Antibody Fv variants against a cupin domain-containing protein

Target sequence: MQVRKISEVEKEPAAGPLFTSDDVARQPLAPDSNDFNVSVVSFGVGVRNKFHYHESDQLLIVTEGRGVVVTESGDRAEVEAGDVVFAPAGEKHWHGSLPDTSFAHITVTRKGGQTTQTEE

Starting Fv, numbered sequentially along each chain: VH: QVQLVQSGAEVKKPGSSVKVSCKASGYNIDDLGIHWVRQAPGQGLEWMGIIFPGEGKAYYNQRFKGRVTITADESTSTAYMELSSLRSEDTAVYYCARPQFGLKAIAYWGQGTLVTVSS VL: DIVMTQTPLSLSVTPGQPASISCRSSQSLVHPGGNIYLHWYLQKPGQSPQLLIYKLSNRLSGVPDRFSGSGSGTDFTLKISRVEAEDVGVYYCMQTTYQPFTFGQGTKLEIK

All structures and binding outcomes described here were predicted by computer, and none was measured.

Trial 1. Relative to the starting sequence, VH Y59->D with VH G102->Y made the Fv a poorer predicted binder. The swaps replaced an aromatic ring with an acid in CDR-H2 and put a ring on a flexible CDR-H3 position. Neither Fv could be placed reliably on the target, so no contacts explained the difference. The start remained the parent sequence.

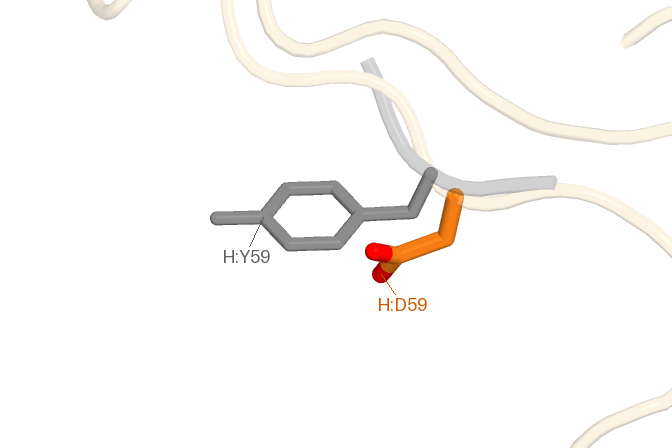
VH Y59->D, with the old binder laid onto the new pose, the old side chain gray, the new one orange, and no target residue (otherwise blue) near enough to draw. The close-ups each come from a single predicted structure, whose polar contacts are dashed; the text counts only contacts that most of the models share.

Trial 2. When the Fv took on VH L32->A, the result was a large improvement in predicted binding. A previously uncertain complex gained a defined pose, with A32 in CDR-H1 just grazing target G74 and R76. Since alanine contributed little contact, the gain probably came from removing bulk that had hindered the loop's fit. This variant became the parent sequence.

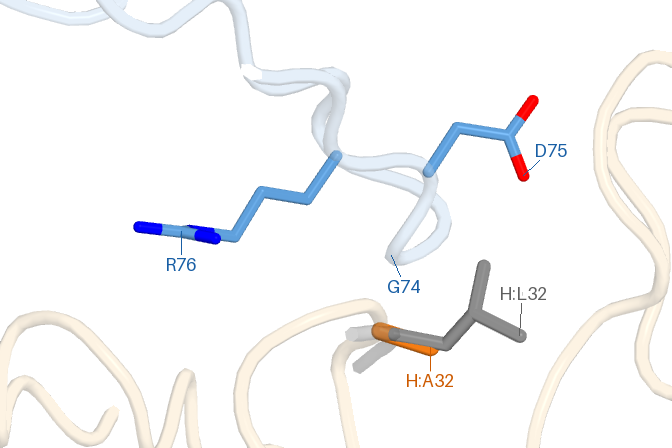
VH L32->A beside target G74, D75 and R76.

Trial 3. VH I50->V amounted to a large predicted setback. I50 in CDR-H2 had only brushed target E72, S73 and G74, yet with valine the docking became uncertain. Valine is just one carbon smaller, which suggested that isoleucine filled a closely fitted space or supported neighboring side chains. The swap was dropped.

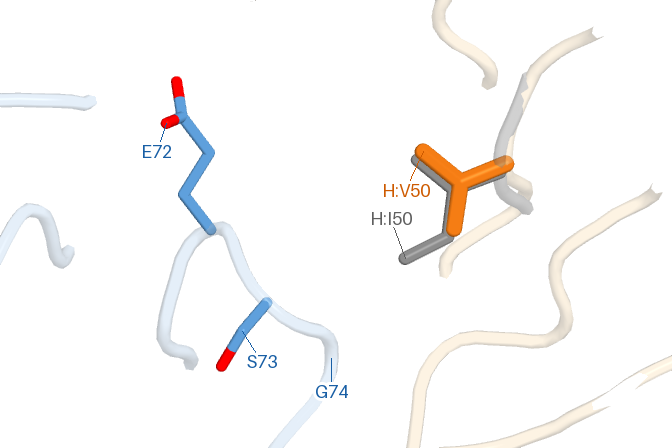
VH I50->V laid onto the parent's pose, with target E72, S73 and G74.

Trial 4. Compared with the parent sequence, VH G33->Q with VH K57->R gave a far poorer predicted binder. G33 in CDR-H1 had formed a backbone-to-backbone hydrogen bond with target G74, while K57 in CDR-H2 had lightly touched target R48. The variant had no dependable pose and was discarded. Glutamine may have obstructed the close backbone approach, but neither swap was tested alone.

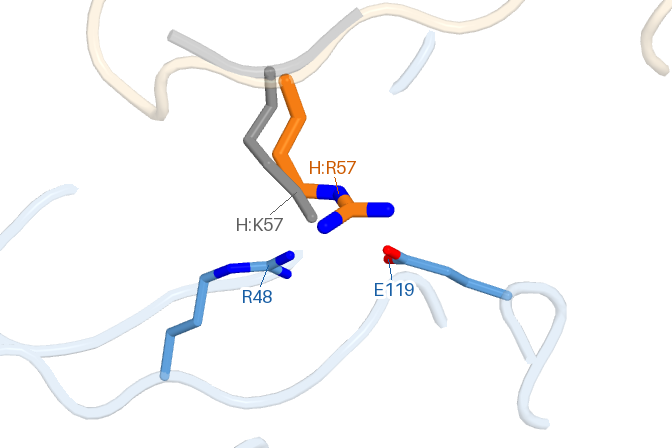
VH K57->R laid onto the parent's pose, with target R48 and E119.

Trial 5. With VH F101->E, the result was a large loss of predicted binding. The CDR-H3 phenylalanine had rested against target D75 and A77, whereas the glutamate variant could not be positioned with confidence. The swap removed a broad packing surface and probably brought a repelling negative charge near target D75. Phenylalanine stayed.

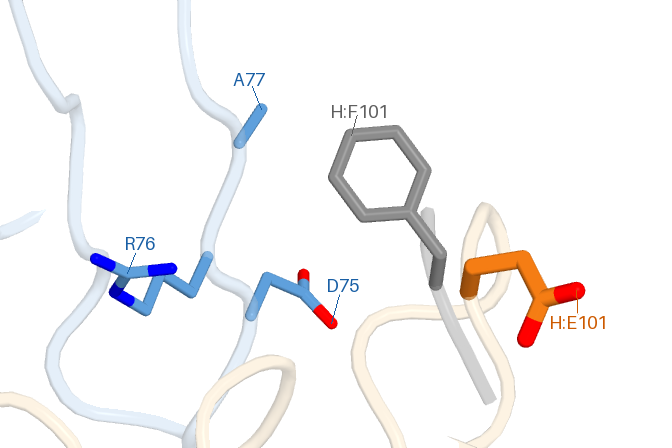
VH F101->E with target D75, R76 and A77.

Trial 6. The prediction for VH I50->A was a severe setback. As with valine, light contact with target E72, S73 and G74 gave way to an unresolved binding mode. Two smaller side chains had now fared badly, strengthening the inference that isoleucine's volume mattered more than its sparse contacts implied. The parent sequence stood.

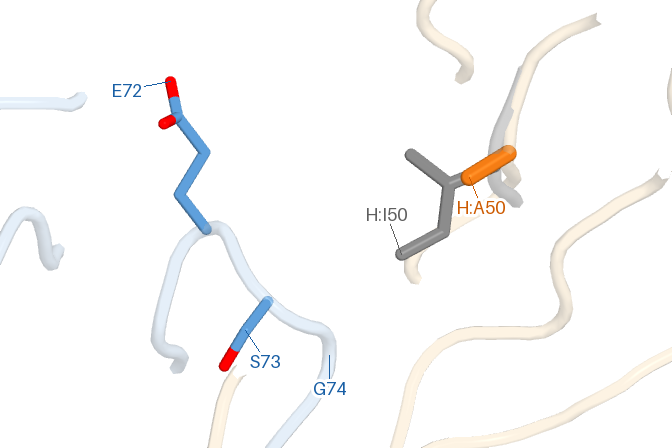
VH I50->A laid onto the parent's pose, with target E72, S73 and G74.

Trial 7. Relative to the parent sequence, VH Y59->R made the Fv a poorer binder in the prediction. Tyrosine had packed against target F51 and E119 and hydrogen-bonded to E119. Arginine kept the F51 contact and formed a salt bridge with target E72, but no longer engaged E119. The new charge pair apparently did not repay what the ring and hydroxyl had supplied, so tyrosine was retained.

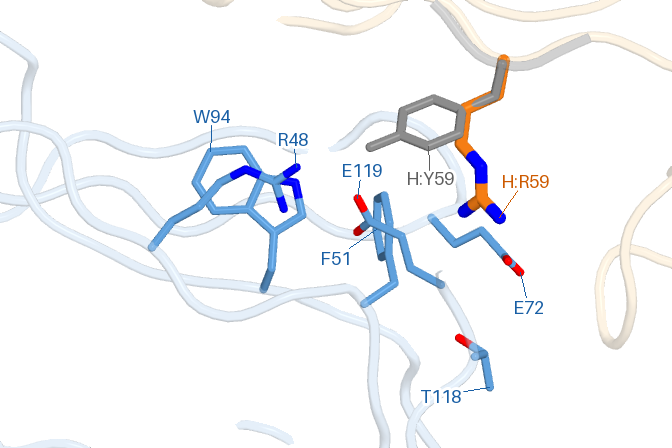
VH Y59->R among target R48, F51, E72, W94 and E119.

Trial 8. When the Fv took on VH P99->H and VL H31->Y, predicted binding fell sharply. P99 in CDR-H3 had lain against target G74, and H31 in CDR-L1 against target Y53. No reliable pose remained, and the pair was rejected. Losing proline's rigidity or crowding the interface with larger rings could have been responsible, but the effects could not be separated.

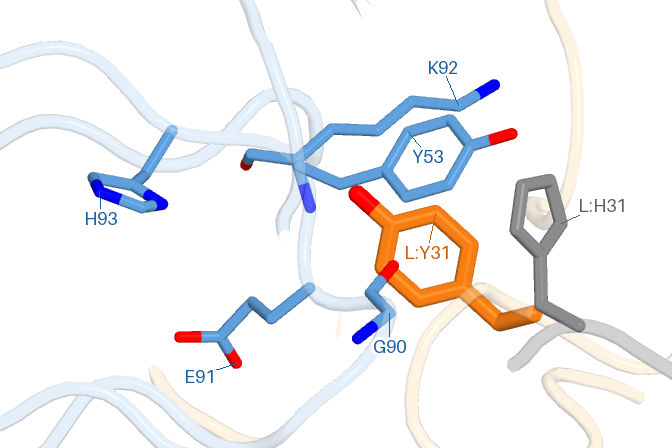
VL H31->Y laid onto the parent's pose, with target Y53, G90, E91, K92 and H93.

Trial 9. VH K57->L came out as a predicted improvement. Where lysine had scarcely reached target R48, leucine packed against both R48 and W94. A neutral, hydrophobic side chain can lie against a tryptophan ring and the aliphatic stem of an arginine, and the swap may also have relieved repulsion between positive charges. It was carried forward into the parent sequence.

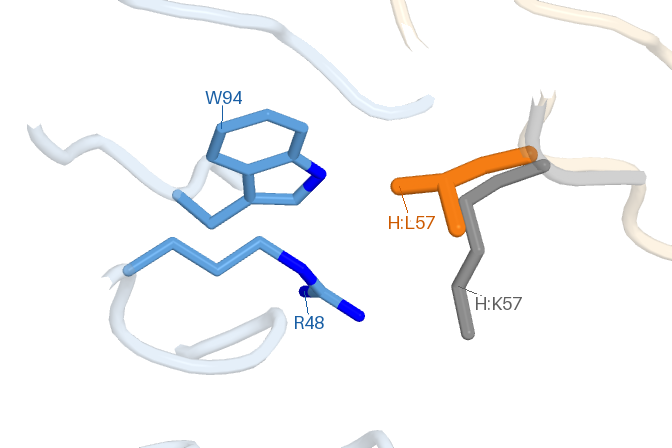
VH K57->L with target R48 and W94.

Trial 10. Against the updated parent sequence, VH I50->L with VL F101->Y gave a much poorer predicted binder. Leucine still grazed target E72 and G74 but lost touch with S73. In CDR-L3, tyrosine kept phenylalanine's packing against target E72 and added hydrogen bonds to its side chain and backbone. These contacts did not explain so large a drop. Altered branching at VH 50 or the cost of burying a hydroxyl may have contributed, and neither swap was kept.

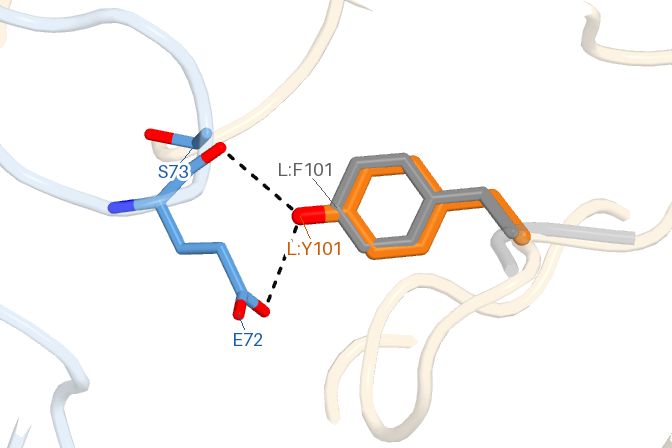
VL F101->Y with target E72 and S73.

Trial 11. With VL H31->L and VL Y98->D, the result was an improvement in computed binding. In this parent sequence, H31 had contacted target Y53 and G90 and hydrogen-bonded to the G90 backbone. Leucine kept only the G90 packing, while neighboring VL P32 gained contact with target A89 and G90. In CDR-L3, Y98 had merely skimmed target K92, whereas aspartate formed a salt bridge with it. Both the charge pairing and the resettled CDR-L1 were plausible contributors, and the swaps entered the parent sequence together.

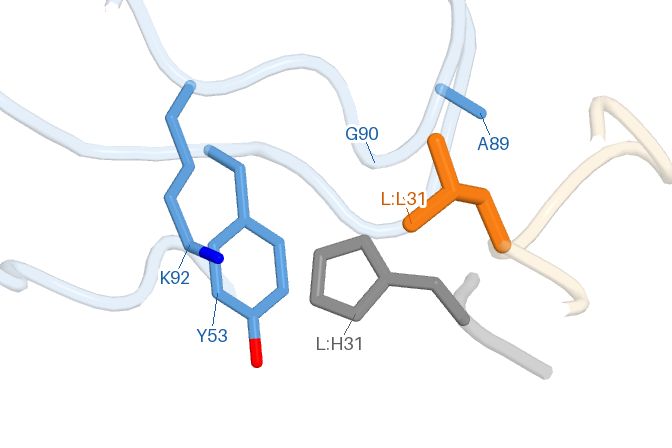
VL H31->L with target Y53, A89, G90 and K92.

Trial 12. VH D31->Q was predicted to be a neutral change. The CDR-H1 aspartate had formed a salt bridge with target R76, which glutamine only brushed. That bridge seemed dispensable, perhaps because water competed for it or other VH residues also engaged R76. The parent sequence kept aspartate.

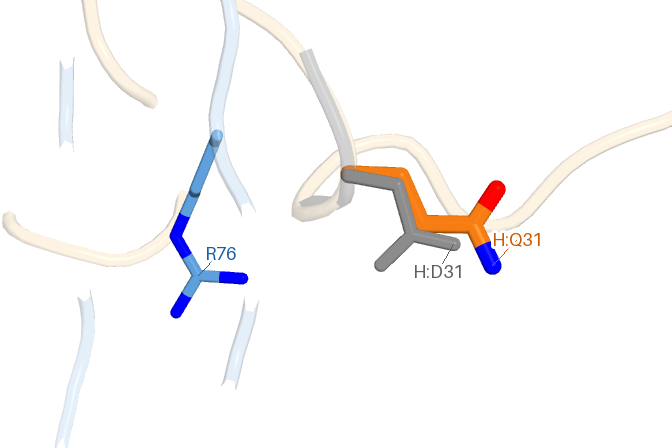
VH D31->Q with target R76.

Trial 13. Relative to the parent sequence, VH D31->G with VL G33->S made a roughly equivalent predicted binder. Glycine gave up the salt bridge with target R76, leaving a faint contact. In CDR-L1, where G33 had hardly met target A89, serine packed against P88 and A89 and hydrogen-bonded to the A89 backbone. Meanwhile, packing was lost between VH K104 and target E91, and between VL P32 and target E55. Gains and losses may have canceled, and the pair was not adopted.

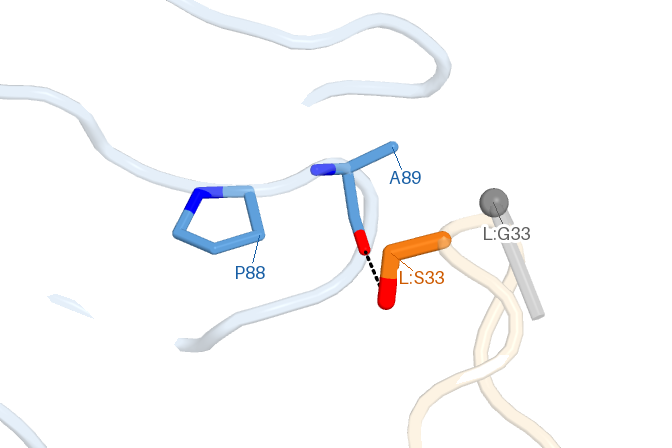
VL G33->S with target P88 and A89.

Trial 14. When the Fv took on VH G33->D and VH F101->M, the result was a large loss of predicted binding. G33 had bonded to the backbone of target G74, and F101 had covered target D75 and A77, but the variant had no trustworthy pose. Aspartate may have crowded the backbone contact, or flexible methionine may have substituted poorly for a flat ring. Neither could be blamed alone, and both were dropped.

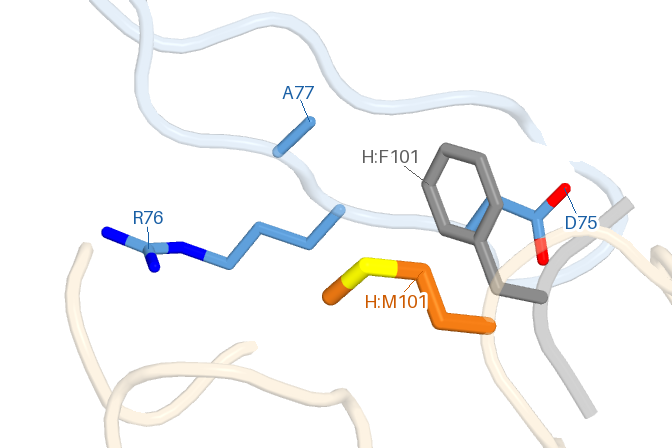
VH F101->M with target D75, R76 and A77.

The best design overall came from trial 11 and carried VH L32->A, VH K57->L, VL H31->L and VL Y98->D. It was predicted to bind far better than the start, with a confidently modeled interface.

Final sequence: VH: QVQLVQSGAEVKKPGSSVKVSCKASGYNIDDAGIHWVRQAPGQGLEWMGIIFPGEGLAYYNQRFKGRVTITADESTSTAYMELSSLRSEDTAVYYCARPQFGLKAIAYWGQGTLVTVSS VL: DIVMTQTPLSLSVTPGQPASISCRSSQSLVLPGGNIYLHWYLQKPGQSPQLLIYKLSNRLSGVPDRFSGSGSGTDFTLKISRVEAEDVGVYYCMQTTDQPFTFGQGTKLEIK

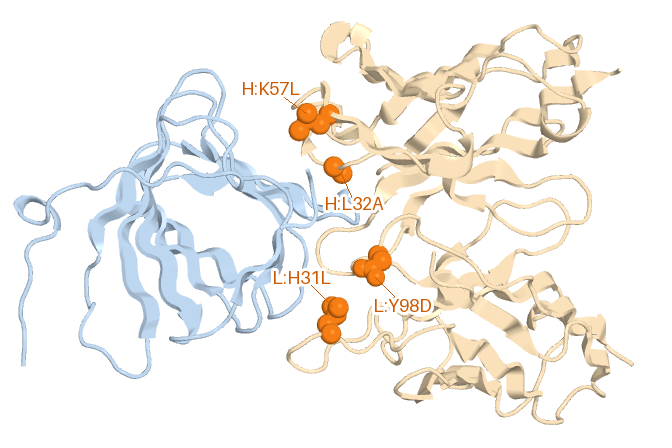
The final complex, with the target pale blue, the Fv pale orange and side chains that differ from the start as orange spheres.

The predictions favored a close fit around target E72 to A77. VH G33 and H35 hydrogen-bonded to the backbone of this stretch, while VH F52, P99 and F101 and VL F101 packed against it. Small alanine was strongly preferred to leucine at VH 32, and isoleucine to smaller residues at VH 50. Nearby, the target favored hydrophobic leucine at VH 57 against R48 and W94, and tyrosine at VH 59 against F51 and E119.

Complementary charges completed the modeled interface. VH D31 and E55 met target R76, although D31 was replaceable, and VH K104 met target D75 and E91. An aspartate at VL 98 facing target K92 was favored in combination with leucine at VL 31.

The predictions argued against shrinking VH I50, placing an acid at VH 101 or trading VH Y59 for arginine. Paired swaps also cautioned, less conclusively, against adding a side chain at VH G33 or replacing VH P99. Extra hydrogen bonds and salt bridges did not reliably improve predicted binding when existing contacts were lost along the way.